The binder covered a surface where an exposed, largely nonpolar helix met neighbouring strands and loops, with charged side chains scattered around them. That surface belonged to PTS fructose transporter subunit IIA from Candidatus Schekmanbacteria.

Target sequence: MKISDIMKERGILPNLASRDKLGALRDLANLLVTTFKLKEDAEKLVKILEDREKLGSTGIGDGIAIPHGKLSSLKEELLVLGRSKEGIDFNSMDGKPTYLFFLLMGPEEAAGIHLKALARLSRLLKNALFRDSLMKAGNSVEMMEMIKLEDSKY

The starting design was a 68-residue helical minibinder: MTKKEAVKKAVKAFEENEEEFDKAYEEAKKAGVEEEEIEIAFLKHMREMIKEVKKVAEFLGDDIDFEQ

Folding the sequences together gives this model.
């Protein structure tokens, strides 16, 4: 699967308003609900994401977090991207702020597909130049174009 | 095989191909591994891979052009 196939430009928020971990999760959950016109309340998604964070932070370091969870109503993997230029303390594995947030939500009963989406995203995010280009992008249109370009390499 | 061994195999199979992953995933399920355990281990693996890329770049020296 391609990452650009499970996200939309309107699901890219280049300037997250929140400055703390819970607020970031709430902003990303609202973005997902709005982008994909989900029927669920965003707070239901926040609870799922908080429960996952309790098992170990999804802030992997080097400015990246991949908050993720499963929602039984979904038929496919869905992704939104939030950027914080100031950085948010997300309890990341390296103890440093997080700037790029990739929220991934998938169906509960599609065994292995959620993991394949995480793996695909990982391939893109290993490239430090790609991450830097996302940070320097001026808007969501540019960010989406950079994702499509990197996504085409794999 | 142990749960730990099954998790490591599944995580590394992502770098091989989809068929290798599907096989390792089925083995992990038979060993009683929860999908969340694989997800957690995969994020730690991703962290290590990013650290390794940084180390190689730094080791290759001050004058290395990082056109990639």

All structures and changes in binding described here were computed, not measured.

The binder's first two helices lay against the target's Leu115, Lys116 and Ala119. Its third helix reached across the target's Ile60, His68 and Ser122 and formed salt bridges with target Lys70 and Asp62. Each trial mutated the baseline, meaning the best binder up to that point.

Bearing Phe14→Leu, the binder of the first trial was predicted to bind far more strongly. In the first helix, phenylalanine had rested on target Leu115 and Ala119; leucine kept both and also reached target Lys116. The smaller, branched side chain probably fitted this helix face better. The variant became the baseline.

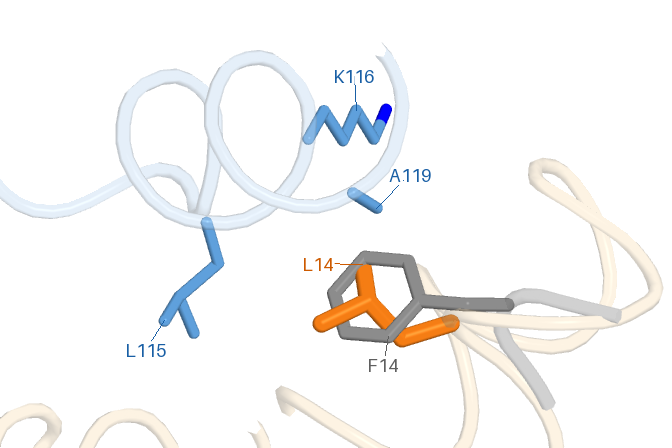
Phe14→Leu, with the old side chain gray, the new one orange, and target Leu115, Lys116 and Ala119 blue. These views use one predicted model apiece and draw its polar contacts as dashes; the text counts only contacts that most of the models share.

With Leu14→Tyr/Glu35→Met/Ile38→Asn/Phe66→Tyr, binding in the second trial was likely to be far poorer. Binder Leu14, Glu35 and Ile38 had all touched target Leu115, and Glu35 had paired with target Lys70. The variant could not be placed reliably, so its contacts and each mutation's share remained unknown.

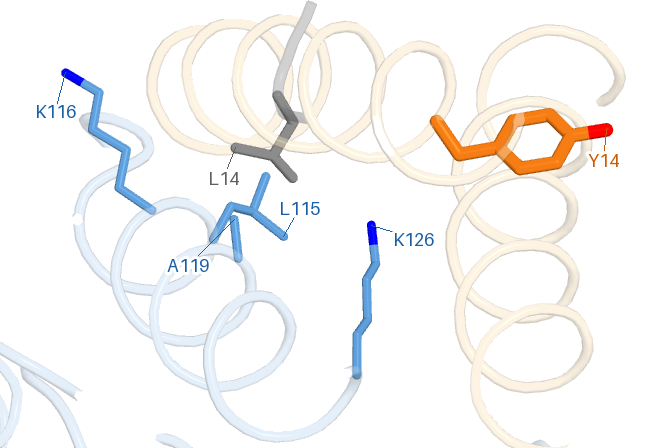
Leu14→Tyr, with the variant laid onto the earlier design's pose, beside target Leu115, Lys116, Ala119 and Lys126.

Versus the baseline, the third trial's Leu14→Gln variant was predicted to be much the weaker binder. Glutamine still touched target Leu115 and Ala119 and hydrogen-bonded to the former's backbone, but lost target Lys116. The new bond apparently did not repay the cost of putting an amide against a nonpolar patch.

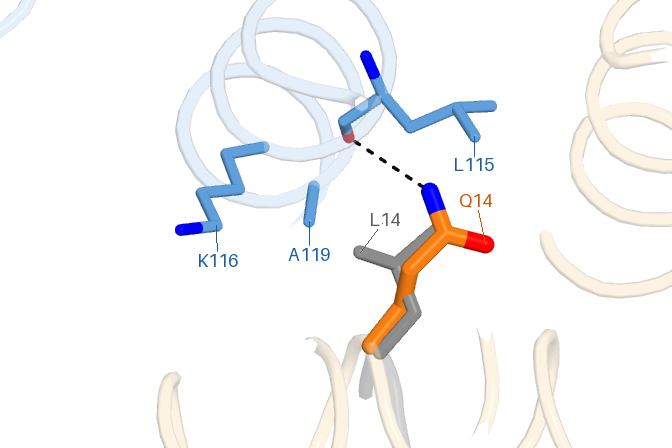
Leu14→Gln beside target Leu115, Lys116 and Ala119.

The fourth trial set Leu14→Gly/Ile40→Met/Lys44→Met/Glu67→Lys against the baseline, and the prediction came out far worse. Glycine gave up leucine's packing on the target helix, and binder Met40 only grazed target Leu55, where isoleucine had sat firmly. Binder Met44 gained contact with target Met93, seemingly too little to compensate.

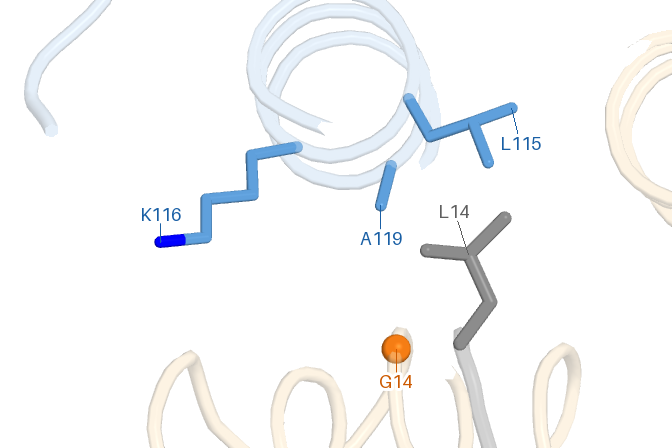
Leu14→Gly beside target Leu115, Lys116 and Ala119.

Carrying Glu15→Leu/Glu35→Arg/Arg47→Ile/Phe66→Ser, the fifth trial's binder was predicted to bind far less strongly. The first three mutations removed salt bridges to target Lys126, Lys70 and Asp62 respectively, and serine lost target Ala128. Binder Arg35 hydrogen-bonded to the backbone of target Glu108 but brought positive charge close to target Lys70, and the binder shifted. Poorer charge matching plausibly contributed.

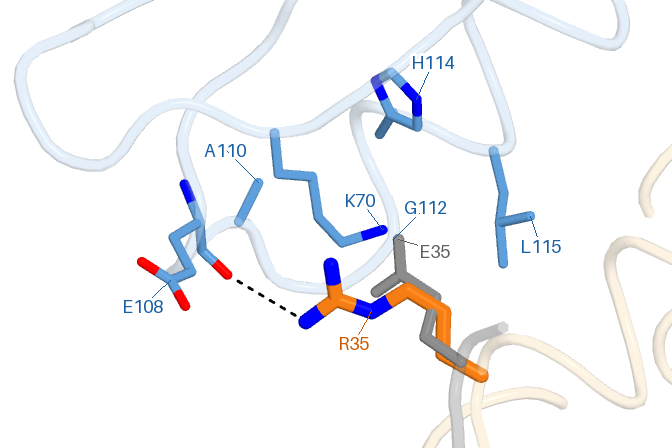
Glu35→Arg among target Lys70, Glu108, His114 and Leu115.

Once Phe21→Ile/Arg47→Ala/Lys54→Ile/Phe66→Val was made in the sixth trial, binding was expected to be comparable. Binder Ile21 kept target Lys116 but lost target Gly112 and Leu115. Binder positions 47 and 54 gave up their salt bridges to target Asp62, though alanine still touched target Ile60 and Met93. New packing by binder Glu39 and Phe42 on target Leu118 may have offset the losses. The baseline stayed.

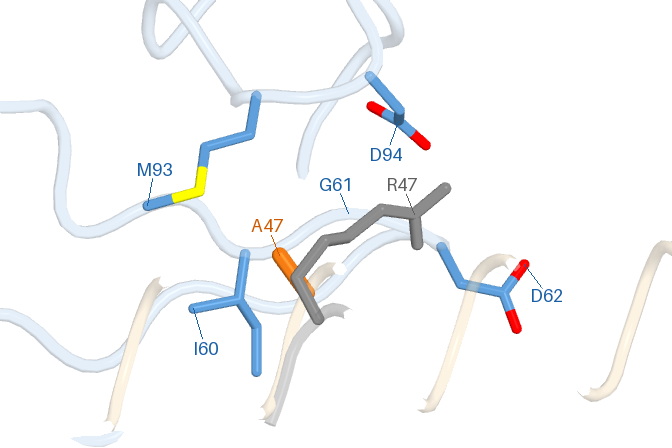
Arg47→Ala near target Ile60, Asp62 and Met93.

Compared with the baseline, the seventh trial's Leu14→Met/Phe21→Gln/Phe42→Ala/Gln68→Phe variant was modelled as about equally good, and was not kept. Methionine retained only target Ala119, binder Gln21 and Ala42 merely brushed the helix their aromatic predecessors had leaned on, and the terminal residue stayed free. The contacts did not explain why so much lost packing was tolerated.

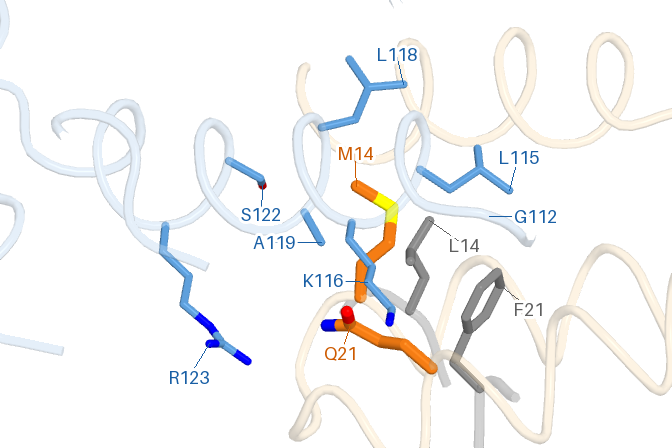
Leu14→Met/Phe21→Gln along target Leu115, Lys116, Ala119 and Arg123.

For the eighth trial, Glu15→Leu/Glu35→Gln/Glu39→Met/Leu43→Phe, the computed result was far worse. Salt bridges to target Lys126, Lys70 and Arg52 disappeared. Binder Met39 and Phe43 both reached target Leu118, but the binder moved, and its Met46 came away from target Ile60, Ile66 and Leu125. Added bulk may have displaced the third helix.

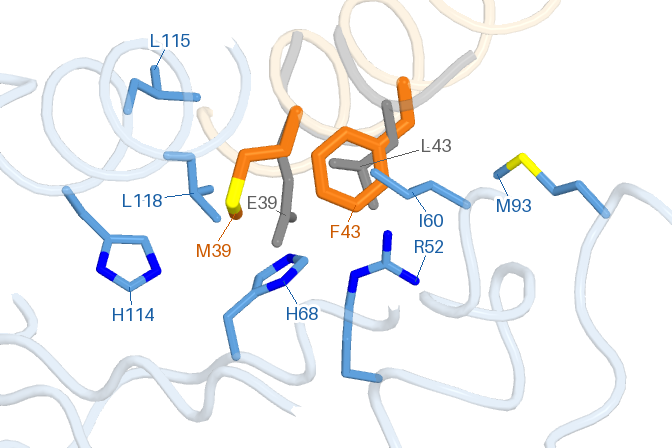
Leu43→Phe/Glu39→Met among target Arg52, Ile60, His68 and Leu118.

Bearing Glu35→Asp/Glu39→Leu/Phe42→His/Phe66→Leu, the ninth trial's binder was predicted to hold the target far more weakly. In the baseline's third helix, Glu39 had paired with target Arg52 and hydrogen-bonded to target His68, neither of which leucine could do, while Phe42 had covered target Ala119 and Ser122. No dependable arrangement emerged to show which loss mattered.

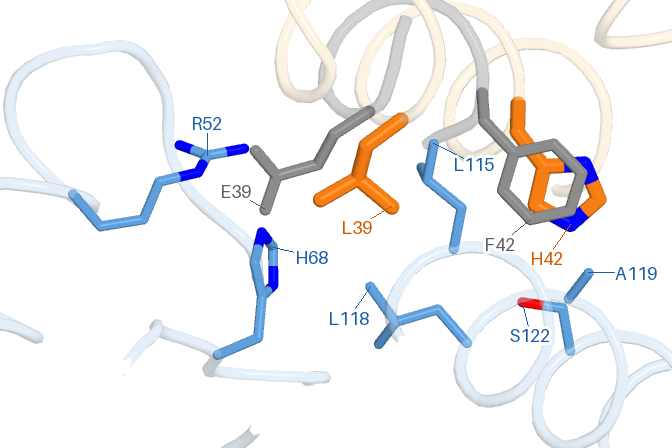
Glu39→Leu/Phe42→His near target Arg52, His68, Ala119 and Ser122.

With Leu14→Arg alone, binding in the tenth trial was likely to be far poorer. The binder's placement became uncertain, leaving no new contacts to inspect. A long, charged side chain presumably suited target Leu115 and Ala119 badly, especially beside the positive target Lys116.

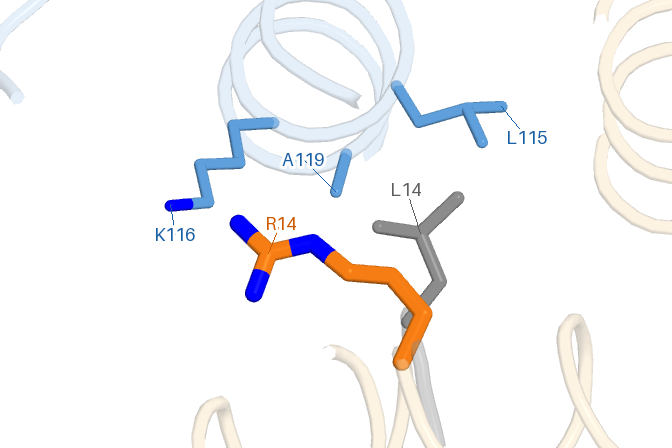
Leu14→Arg beside target Leu115, Lys116 and Ala119.

Versus the baseline, the eleventh trial's Phe66→Tyr variant was predicted to bind about equally well. Either ring, in the binder's terminal loop, rested on target Ala128. The mutation was not kept, but it suggested that the second trial's decline had involved the other changes.

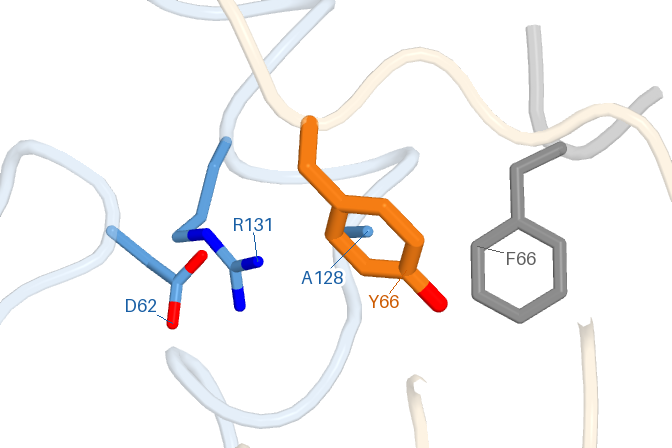
Phe66→Tyr, with the old binder laid onto the new pose, near target Asp62, Ala128 and Arg131.

The twelfth trial compared Ile40→Leu/Leu43→Val/Arg47→Lys/Glu67→Asp with the baseline, and the predictions were roughly equivalent. Binder Leu40 preserved contact with target Leu55, whereas the shorter Val43 only skimmed target Ile60 and His68. Lysine stayed on target Ile60 and Met93 without arginine's salt bridge. These conservative exchanges seemed tolerable together, and the baseline stood.

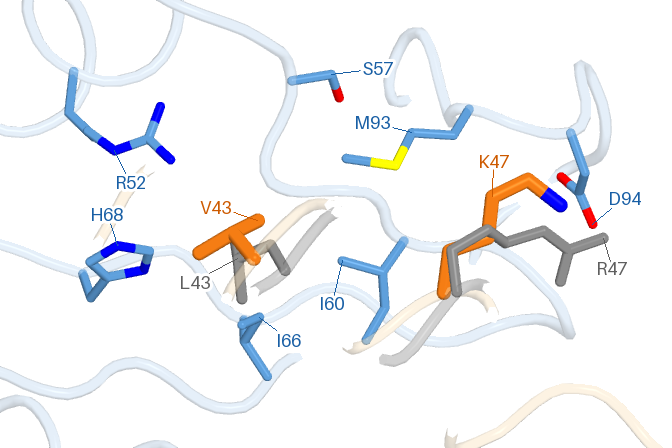
Leu43→Val/Arg47→Lys among target Ile60, Ile66, His68 and Met93.

Carrying Tyr25→Phe/Glu36→Arg/Lys55→Glu/Asp62→Lys, the thirteenth trial's binder was predicted to bind more strongly. In the second helix, phenylalanine kept tyrosine's contacts with target Ala111, Gly112 and Leu115, and nearby binder Lys29 gained a hydrogen bond to the backbone of target Ala110. Binder Glu36 had hardly reached target Leu55; arginine lay against both it and target Arg52, despite the like charge. The other two positions made no lasting contact. Extra packing may have helped, but no single mutation could be credited. All four joined Leu14 in the new baseline.

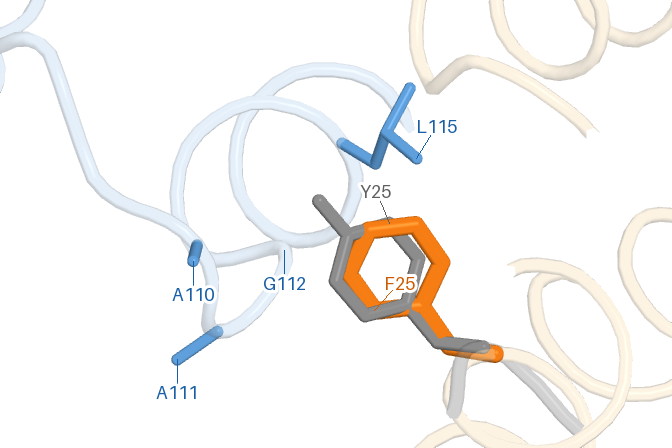
Tyr25→Phe beside target Ala110, Ala111, Gly112 and Leu115.

When Glu18→Asp was made in the fourteenth trial, binding was expected to be comparable. The shorter acid in the second helix still touched target Lys116, suggesting that exact length mattered little there. The baseline kept its glutamate.

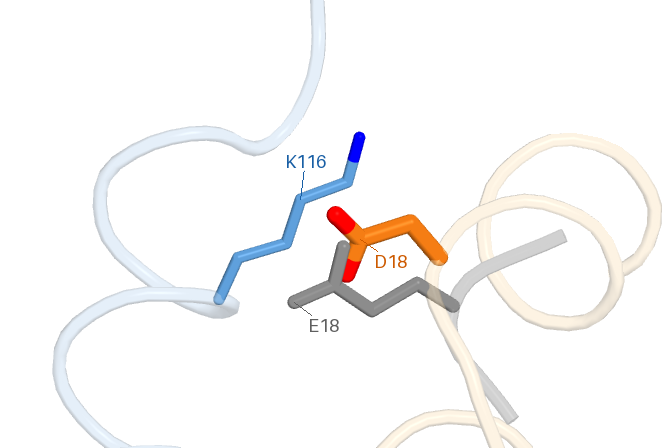
Glu18→Asp beside target Lys116.

Against the baseline, the fifteenth trial's Gln68→Met variant was modelled as a similarly good binder. The terminal glutamine had lacked a stable partner, while methionine settled on target Tyr99 and Met135. Packing at a probably mobile chain end seemed worth little, and the mutation was not carried forward.

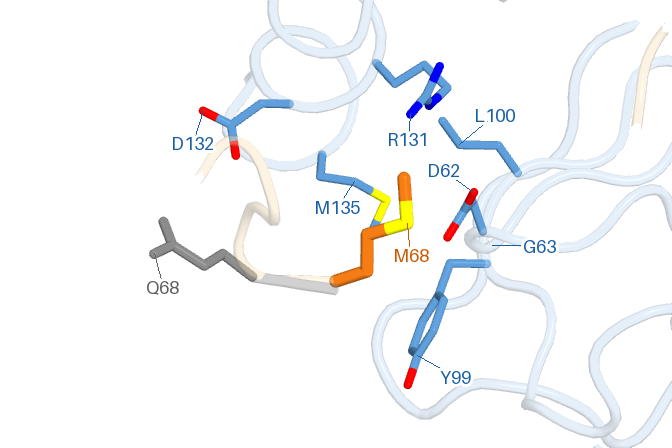
Gln68→Met near target Tyr99, Arg131, Asp132 and Met135.

For Arg47→Gln, the sixteenth trial, predicted binding came out worse than the baseline's. Glutamine stayed against target Ile60 and Met93 but lost the salt bridge to target Asp62. Alanine and lysine had lost it too, within combinations that held level, so the bridge was at most a partial explanation. The accompanying loss of binder Lys29's hydrogen bond and of binder Ile50's contact with target Lys126 may have contributed.

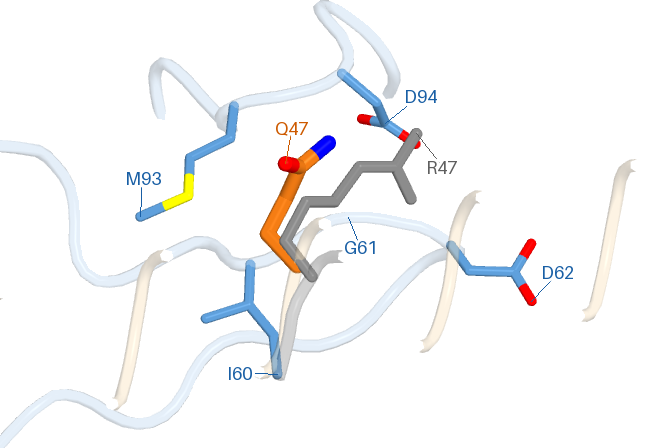
Arg47→Gln near target Ile60, Asp62 and Met93.

Bearing Glu15→Gln/Phe21→Ser/Glu39→Met/Met46→Ala, the seventeenth trial's binder was predicted to bind far less strongly. The mutations removed the charged partners of target Lys126 and Arg52, a ring on target Leu115 and Lys116, and the methionine spanning target Ile60, Ile66, Ser122 and Leu125. The modelled complex was too uncertain to show what replaced them.

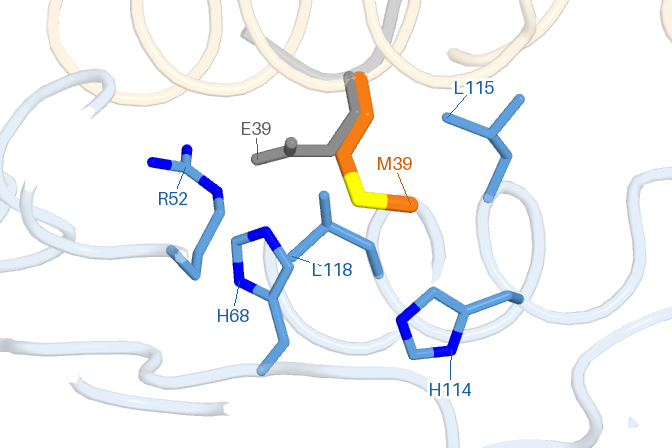
Glu39→Met among target Arg52, His68, Leu115 and Leu118.

With Leu14→Met/Glu18→Ile/Phe25→Ile/Glu35→Val, binding in the eighteenth trial was likely to be far poorer. Binder positions 14 and 18 both left target Lys116, binder Ile25 lost target Ala111 and Gly112, and valine could not pair with target Lys70. Binder Glu39 switched its salt bridge from target Arg52 to that lysine. Because Met14 had been tolerated in an earlier combination, the damage probably did not come from it alone.

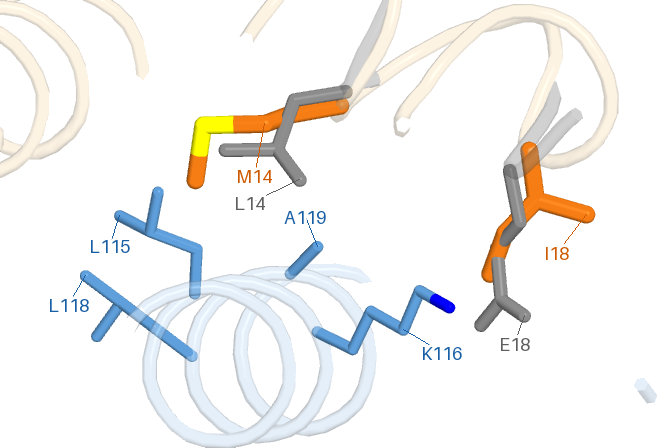
Leu14→Met/Glu18→Ile along target Leu115, Lys116, Leu118 and Ala119.

Versus the baseline, the nineteenth trial's Leu14→Phe/Phe25→Tyr/Arg36→Glu/Glu55→Lys variant was predicted to be much the weaker binder. It restored the starting sequence except for binder Lys62. Phenylalanine lost target Lys116, glutamate withdrew from target Arg52 and scarcely met target Leu55, and tyrosine kept the same packing partners. The result mirrored the earlier gains.

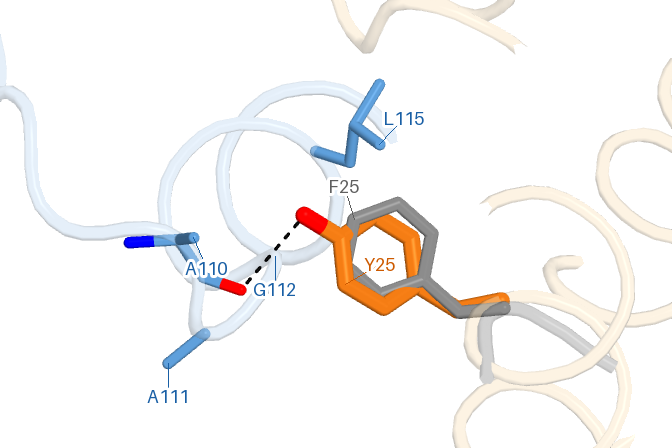
Phe25→Tyr beside target Ala110, Ala111, Gly112 and Leu115.

The best design overall came from the thirteenth trial and differed from the start by Phe14→Leu/Tyr25→Phe/Glu36→Arg/Lys55→Glu/Asp62→Lys. Its interface was modelled with confidence, and its predicted binding was far better than the starting design's.

Final sequence: MTKKEAVKKAVKALEENEEEFDKAFEEAKKAGVEEREIEIAFLKHMREMIKEVKEVAEFLGKDIDFEQ

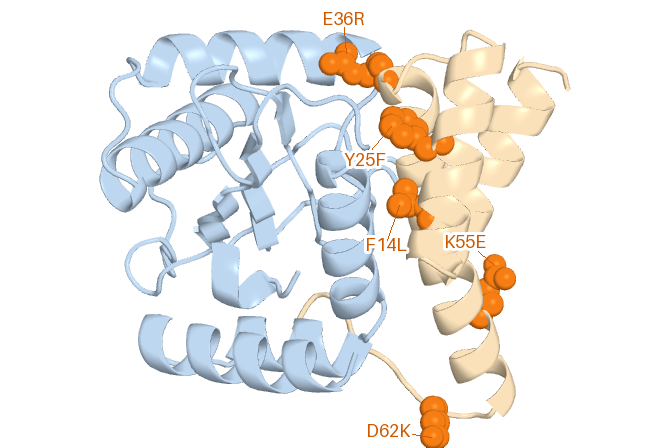
The whole final complex, with the target pale blue, the binder pale orange, and side chains that differ from the start as orange spheres.

Taken together, the predictions favored a medium-sized aliphatic side chain at binder position 14, against target Leu115, Lys116 and Ala119. Leucine did best; phenylalanine, glutamine and arginine were each far poorer, and methionine was tolerated in only one of two combinations. The favored design extended that packing with an aromatic ring at binder position 25, over target Ala111 and Gly112, and with binder Leu43 and Met46 around target Ile60. It also kept acids at binder positions 15, 35 and 39, facing target Lys126, Lys70 and Arg52, and laid binder Arg36 along target Leu55, although the evidence for all these came from combined mutations. At binder position 47, facing target Asp62, arginine was preferred to glutamine.

The binder's terminal loop offered little predicted gain, and its rings at positions 21 and 42 were sometimes dispensable. What the predictions argued against was a polar, charged or aromatic residue at binder position 14, and combinations that stripped away the interface acids, set a positive charge against target Lys70, or took binder Met46 off its nonpolar patch.